# Reading a nanobody interface, mutation by mutation

The target is a thioredoxin-like protein from Alphaproteobacteria.

Target sequence: MNRIITLLALTMAFALPAAGSRAAELVMFERPGCVWCARFDAEIAPIYAKTEESRVAPLRRVDLNGPLPADLAGIDPGVFTPTFVVVKDGREIGRIRGYPGDAFFFGLLDRILSSTGSEPARL

Starting nanobody sequence: QVQLQESGGGLVQAGGSLRLSCAASGRTSSILIMGWYRQAPGKEREFVATINWGGLTRYADSVKGRFTISRDNAKNTVYLQMNSLKPEDTAVYYCAALSVRRYTDGDIEALNVYWGQGTQVTVSS

The two are predicted to dock like this:
């Protein structure tokens, strides 16, 4: 998450709608050896950057074996991996516990993203 | 626990249309998303379309504009309207459903994916 990029965008692009907030993030809480995390890594991670969802909520990974990043201090990661949390402006918008396969993952994610007031992924 | 039954497959000429149905029975109250996958001979199973309880849809790029998924929540049934069919659409079409646990705080836990037995769609050139 980069506040400098947001400020630069505000100074450079008055032709776009006013974006009053930072982009959301899709935070993936993961752990080494997690089987369902490995399935996400095989099925989604290679293509996520090409999706409309990634434009709204870029993927951010957090290893639960390490310290929680300071900017996520208000987010309870829980103990279940993988857990996906959509975070916007330091606040949790919604979460998915577990990974149900590629199509259903996007179905759950799109439901959360449609509630953020951002332009939802085209379905 | 949940059973899915597809119907509506068959043989159709290229450019034609088919409508698939998938009825869910059993413990259906936990189903949040239903959808369709397909598998052609010698290929991996691939995503086609999903629809959630609220009607939000998602399509594979290869079928956008030609296929429409819809649902009847009272009947626990989803439909796949397939128009402008191509030989490349020839596959066994599988209905799938995601069951979840909902928590009082709004969190959702993915539990199980259920699969139907499949229905053959054959598009002749």
């Amino acid at each position: 998450m980069n506040r400098i990029i947001t400020l630069l965008a505000l100074t450079m692009a008055f032709a776009l709608p006013a974006a009053g907030s930072r982009a959301a993030e899709l935070v993936m809480f993961e752990r080494p050896g997690c089987v369902w995390c490995a399935r996400f890594d095989a099925e989604i991670a290679p293509i996520y950057a090409k999706t409309e969802e990634s434009r709204v909520a870029p993927l951010r990974r957090v290893d639960l074996n390490g310290p929680l990043p300071a900017d996520l201090a208000g987010i309870d990661p829980g103990v279940f991996t993988p857990t996906f949390v959509v975070v916007k402006d330091g606040r949790e918008i919604g979460r998915i516990r577990g990974y149900p396969g590629d199509a259903f993952f996007f179905g759950l994610l799109d439901r959360i993203l449609s509630s953020t007031g951002s332009e939802p992924a085209r379905l | 626990q949940v059973q899915l039954q597809e119907s509506g497959g068959g043989l159709v000429q290229a450019g034609g249309s088919l409508r698939l149905s998938c009825a869910a029975s059993g413990r259906t109250s936990s189903i949040l998303i239903m959808g369709w996958y397909r598998q052609a001979p010698g290929k991996e199973r691939e995503f086609v379309a999903t629809i959630n309880w609220g009607g939000l849809t998602r399509y594979a790029d290869s079928v956008k504009g030609r296929f429409t998924i819809s649902r009847d929540n009272a009947k626990n049934t989803v439909y796949l309207q397939m128009n402008s069919l191509k030989p490349e659409d020839t596959a066994v079409y599988y209905c799938a459903a995601l069951s979840v646990r909902r928590y009082t705080d709004g969190d959702i836990e993915a539990l199980n994916v259920y699969w139907g037995q499949g229905t053959q769609v054959t598009v002749s050139s």

All structures and changes in binding described here come from computation, not from experiment.

## The binder's CDR loops

What happens with R to M at position 58, in CDR2, plus I to Q at position 108, in CDR3?

Result: The pair is predicted to diminish binding relative to the start. One mutation removes a positive charge and the other makes a hydrophobic side chain polar. Neither design settles into a reliable pose on the target, so contacts cannot explain the difference.

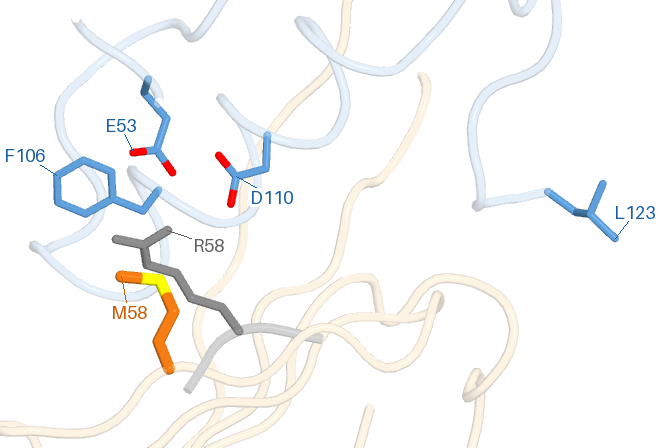
R to M at binder position 58 near target E53, F106 and D110, with the old side chain gray, the new one orange and target residues blue. Dashes in these pictures mark polar contacts in a single prediction; the discussion ignores those that don't recur across predictions.

How does the binder fare with L to F at position 32, in CDR1, and L to I at position 98, in CDR3?

Result: The predicted effect is negative. Both sites stay hydrophobic, but one gains a ring and the other branches closer to the backbone. Shape may matter, though the pose is too uncertain to say where.

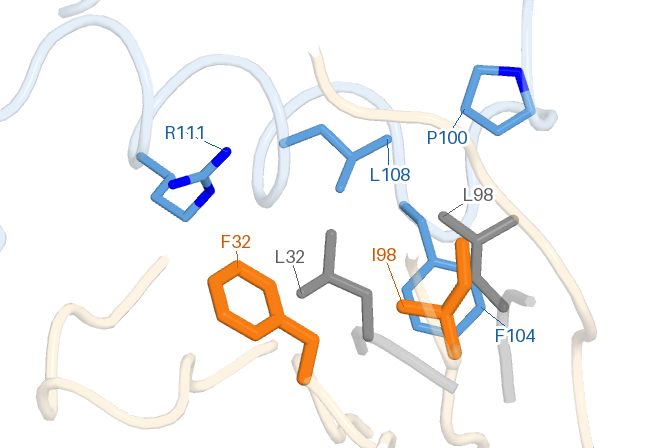
L to F at binder position 32 and L to I at 98, with target P100, F104, L108 and R111.

What does R to I at position 58 do alone?

Result: It is predicted to diminish binding. A long, charged side chain becomes short and greasy, so charge or reach may count here, although there are no dependable contacts to check.

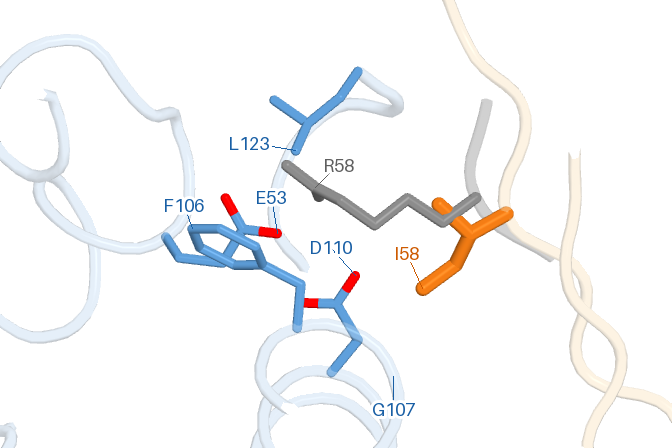
R to I at binder position 58, with target E53, F106 and D110.

What about L to N at position 98?

Result: This mutation has a negative predicted effect. Asparagine is near leucine in size but polar, which hints at a preference for a hydrophobic residue. The binder's placement remains unresolved.

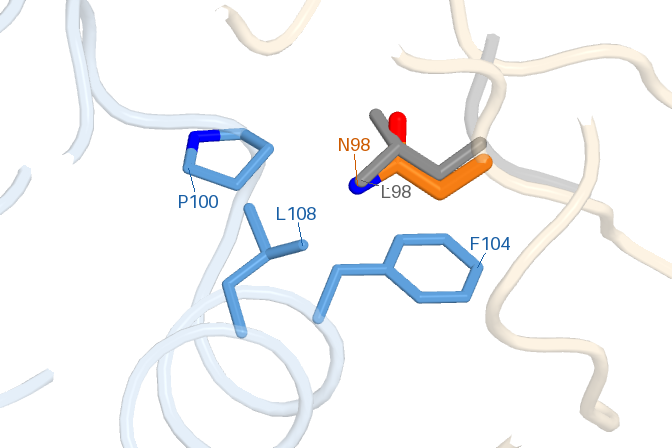
L to N at binder position 98, beside target P100, F104 and L108.

What follows from L to W at position 56, in CDR2, together with L to V at position 98?

Result: Predicted binding diminishes. One leucine grows into a double ring while the other loses a carbon. With two mutations and no trustworthy pose, the cost cannot be assigned to either.

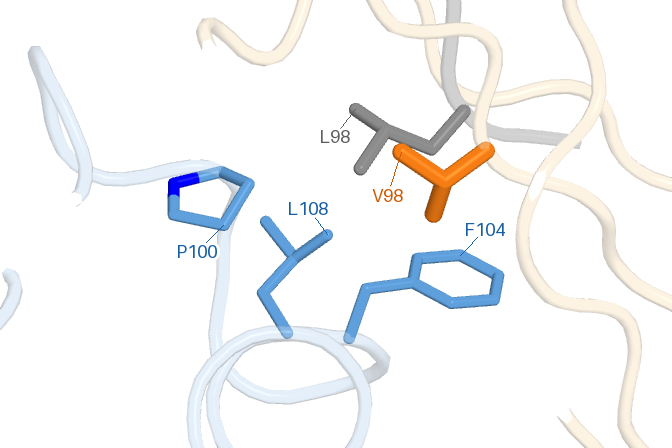
L to V at binder position 98, beside target P100, F104 and L108.

How does an aromatic ring do, with R to F at position 58?

Result: The predicted effect is negative. Contacts remain uncertain, but phenylalanine, like methionine and isoleucine, lacks arginine's charge, a plausible common cause.

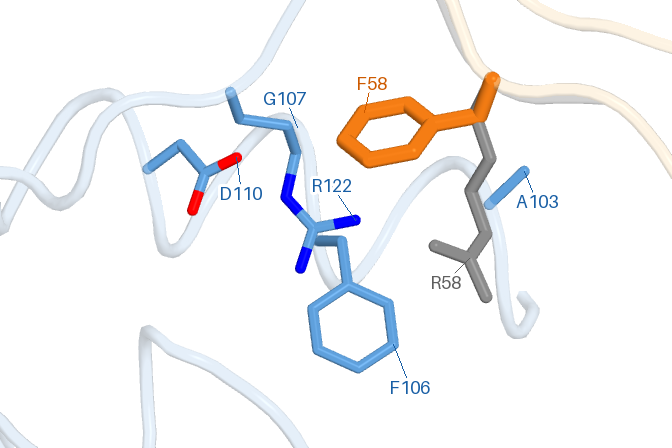
R to F at binder position 58 near target F106, D110 and R122, with the old binder overlaid on the new pose.

And if R to F at position 58 comes with N to Q at position 52, also in CDR2?

Result: Compared with the start, the combination is predicted to diminish binding. Glutamine keeps the neutral amide and extends it by one carbon. Its own contribution is unclear, and the pose is again unreliable.

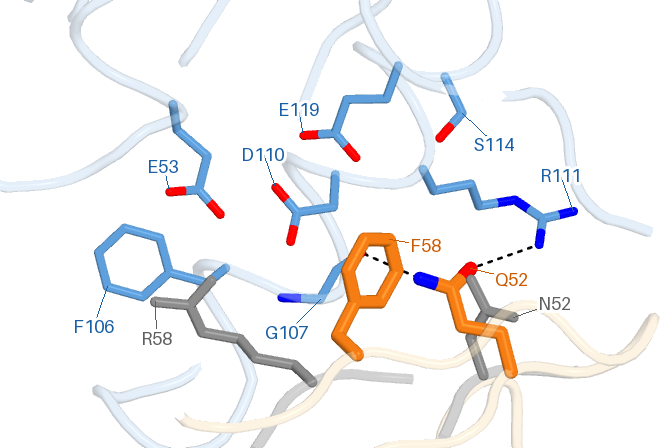
R to F at binder position 58 and N to Q at 52, with target E53, F106, D110 and R111.

What comes of M to D at position 34, in CDR1, and T to Q at position 50, in CDR2?

Result: Together they have a negative predicted effect. Position 34 usually points into a nanobody's core, where a charge would be costly, but that is an inference from the fold, with no firm contacts behind it.

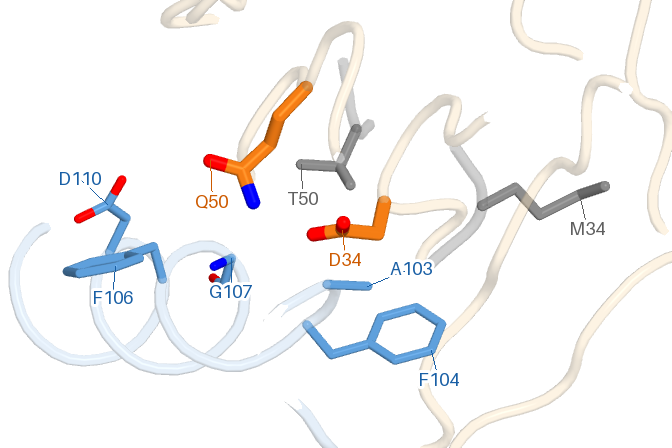
M to D at binder position 34 and T to Q at 50, with target A103, F104, F106 and D110.

How does CDR3 respond to V to F at position 113?

Result: The larger side chain is predicted to diminish binding. A ring may be harder to accommodate than compact valine, though the model is too uncertain to show it.

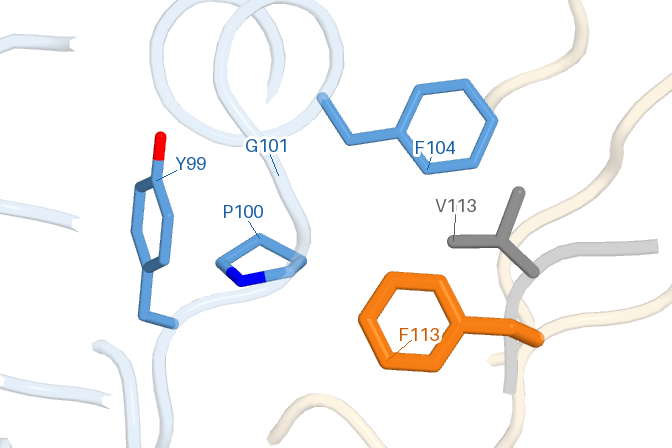
V to F at binder position 113, near target Y99, P100 and F104.

What is the effect of I to S at position 108?

Result: It is negative in the prediction. Serine gives up most of isoleucine's nonpolar surface, which could cost packing, but no particular lost contact can be identified.

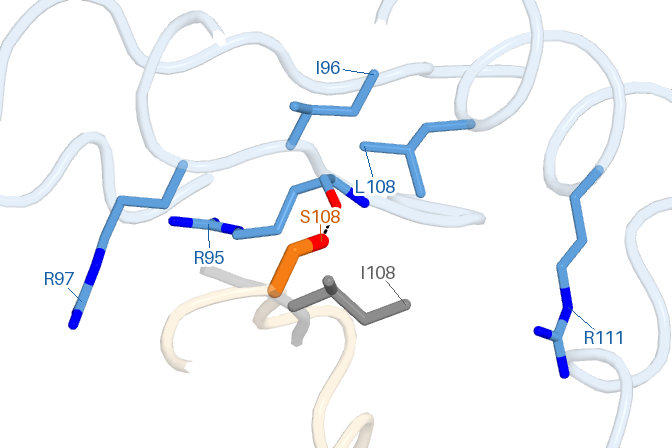
I to S at binder position 108, with target R95, I96, R97 and L108.

What if CDR1 is trimmed by I to A at position 33?

Result: Binding is predicted to diminish. Alanine leaves just a methyl group, and once more there is no settled pose to interpret. The starting sequence is still the running best.

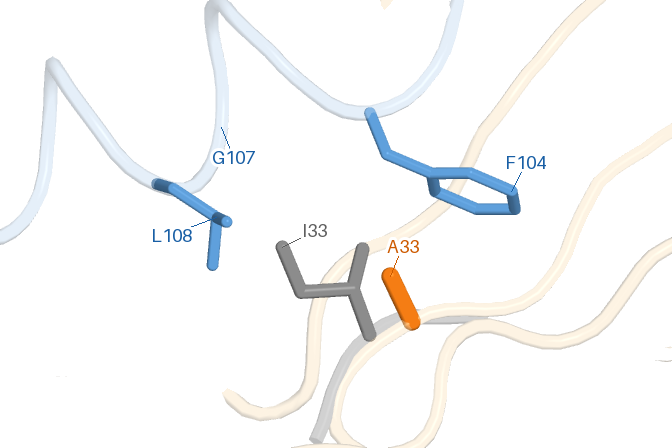
I to A at binder position 33, beside target F104, G107 and L108.

## CDR2 and the target helix around R111

What do N to D at position 52 and W to I at position 53 do together?

Result: They are predicted to boost binding greatly, and both carry forward in the new running best. The binder now takes a well-defined pose, with its D52 forming a salt bridge to R111 on a target helix. Binder I53 only grazes that arginine.

A carboxylate complements arginine's charge as a neutral amide cannot, and removing the bulky tryptophan may also let the loop sit closer. Since the mutations arrive together, neither can claim the gain alone.

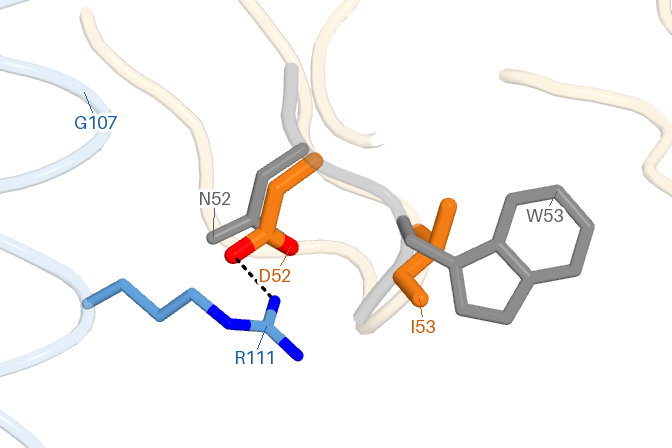
N to D at binder position 52 and W to I at 53, with target G107 and R111.

On that background, how do T to Y at position 50 and R to K at position 58 compare?

Result: The predicted effect is roughly neutral, and neither mutation is kept. Binder T50 rests against target F104, whereas tyrosine reaches target F106, G107 and D110 and hydrogen bonds to D110. Lysine preserves arginine's salt bridges to target E53 and D110 but gives up its packing against target F106 and R122.

Other contacts are traded too. For example, binder R45 gains a salt bridge to target D102 as binder Y37 loses its hydrogen bond to that residue. The gains and losses plausibly cancel.

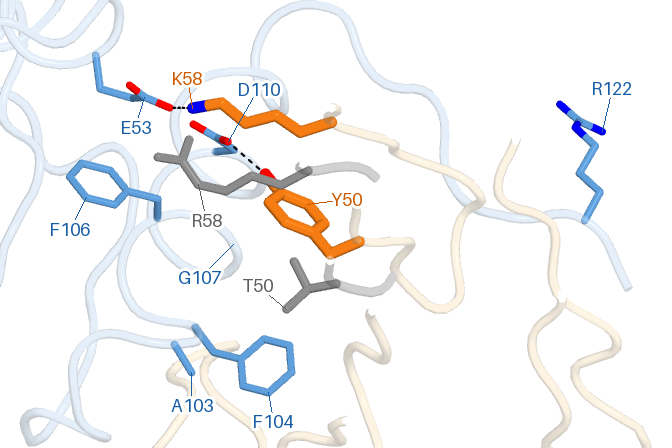
T to Y at binder position 50 and R to K at 58, with target E53, F104, F106 and D110.

## CDR3 and the target around P100 and F104

What changes with A to V at position 110, in CDR3?

Result: The predicted effect is strongly positive, and V110 joins the running best. Alanine already makes a backbone hydrogen bond with target R97 and touches target P100. Valine keeps both and extends the packing to G98 and Y99 in the same target loop. Elsewhere, binder R58 adds packing against target D110.

The two extra methyl groups probably fill space along the loop. Valine also favors an extended backbone, which may help it pair with the target's strand.

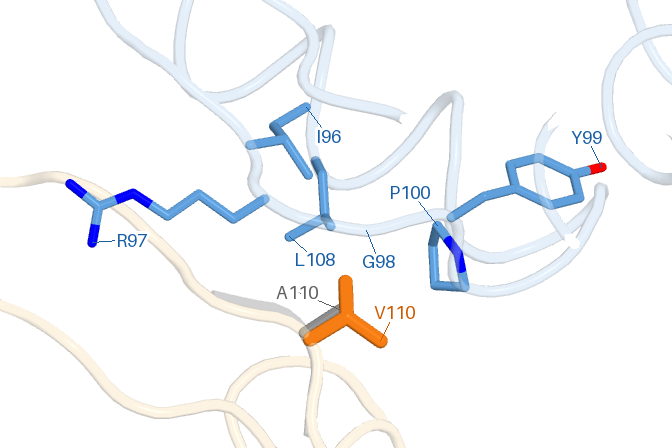
A to V at binder position 110, with target R97, G98, Y99 and P100.

How about A to W at position 96, at the base of CDR3?

Result: This variant is predicted to diminish binding sharply and is dropped. Tryptophan contacts target F104, just as alanine does, and finds no new partner, while binder V110 loses touch with target Y99. Those modest differences do not explain so large a fall. The double ring may simply be too big for the site.

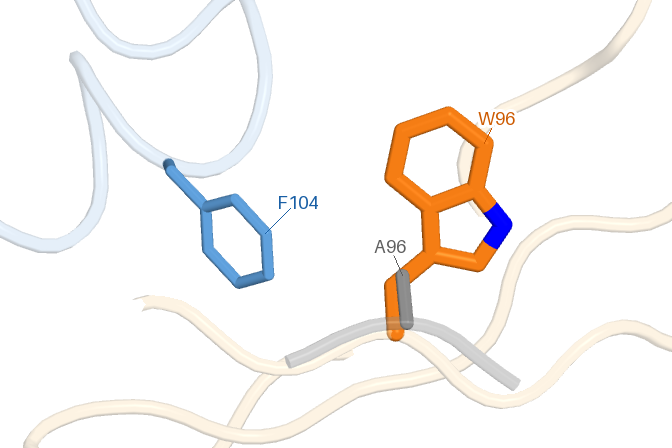
A to W at binder position 96, beside target F104.

## The target helix and its neighboring strand

What does I to A at position 33 do in the current running best?

Result: Its predicted effect is negative, so isoleucine stays. Binder I33 spans target F104, G107 and L108, while alanine reaches only F104. Binder T50 picks up target A103, but binder L32 and D52 lose packing against target R111, as does binder R58 against target D110. Isoleucine seems both to cover a hydrophobic patch and to steady nearby contacts, consistent with the earlier result at this position.

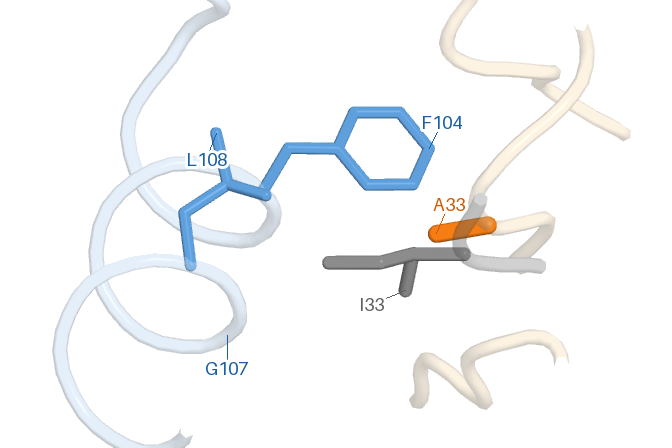
I to A at binder position 33, with target F104, G107 and L108.

What happens when the acid is lengthened by D to E at position 52?

Result: Glutamate is predicted to diminish binding, and aspartate is retained. The salt bridge to target R111 survives, but binder positions 52 and 56 both stop packing against that arginine. The charge is unchanged, so the extra carbon probably loosens a close fit.

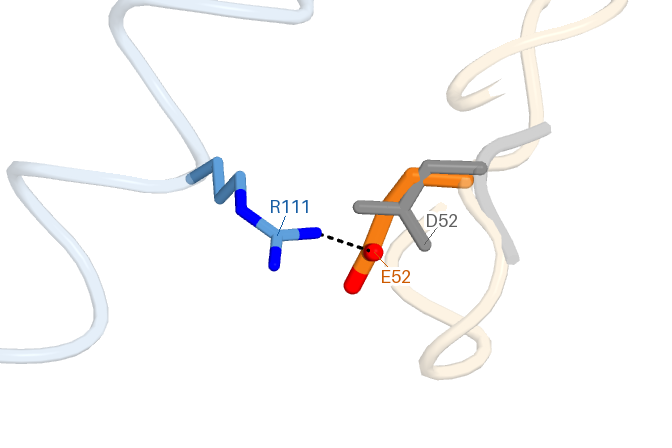
D to E at binder position 52, beside target R111.

What does CDR3 make of G to F at position 106?

Result: The mutation is predicted to boost binding and enters the running best. Glycine has no consistent contact with the target. Phenylalanine lies against R111, I112 and S115 on the target helix, while its backbone hydrogen bonds to that of target R95 in the strand. The ring may anchor a flexible stretch of CDR3 where its backbone can pair with the target's.

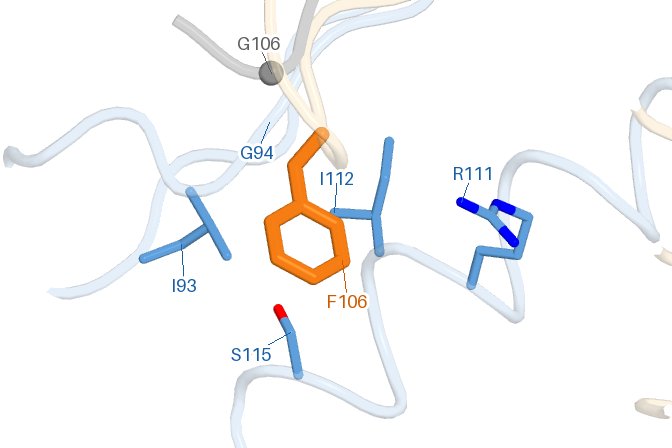
G to F at binder position 106, with target I93, G94, R111, I112 and S115.

## The whole interface

The best design overall carries N to D at position 52, W to I at position 53, G to F at position 106 and A to V at position 110. It is predicted to bind far better than the start, with a confidently modelled interface.

Final sequence: QVQLQESGGGLVQAGGSLRLSCAASGRTSSILIMGWYRQAPGKEREFVATIDIGGLTRYADSVKGRFTISRDNAKNTVYLQMNSLKPEDTAVYYCAALSVRRYTDFDIEVLNVYWGQGTQVTVSS

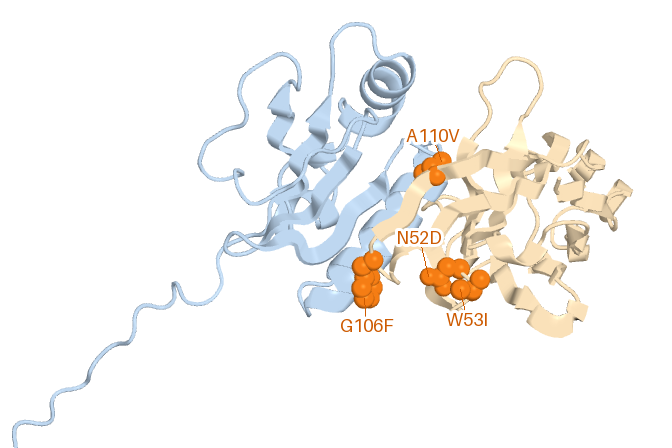
The final complex, with the target pale blue, the binder pale orange and side chains that differ from the start as orange spheres.

## What this target wants from a binder

The predictions favor hydrophobic cover for target P100, F104 and L108. Binder I33, L98, I108 and V113 each contact part of this patch, and every variant that alters one of them has a negative predicted effect. Binder A96 also touches target F104, and there the small side chain is much preferred to tryptophan.

Along the target strand, they favor backbone pairing with R95 and R97 through binder F106, I108 and V110. Each adds a hydrophobic side chain: an aromatic ring against the helix at 106, a branched chain against target L108 at 108, and a compact valine against the loop at 110.

In CDR2, they favor complementary charges. A short acid at binder position 52 suits target R111, a pairing seen only with isoleucine in place of tryptophan at binder position 53. A positive residue at binder position 58 bridges target E53 and D110. Arginine does this, and lysine keeps both bridges in the one paired variant that includes it.

The changes to avoid, by these predictions, are removing the binder's charge at 58, lengthening the acid at 52, trimming I33, making 98 or 108 polar, and placing large rings at 96 or 113. Added bulk is favored where it reaches more of the target's surface alongside backbone pairing, as it does at binder positions 106 and 110.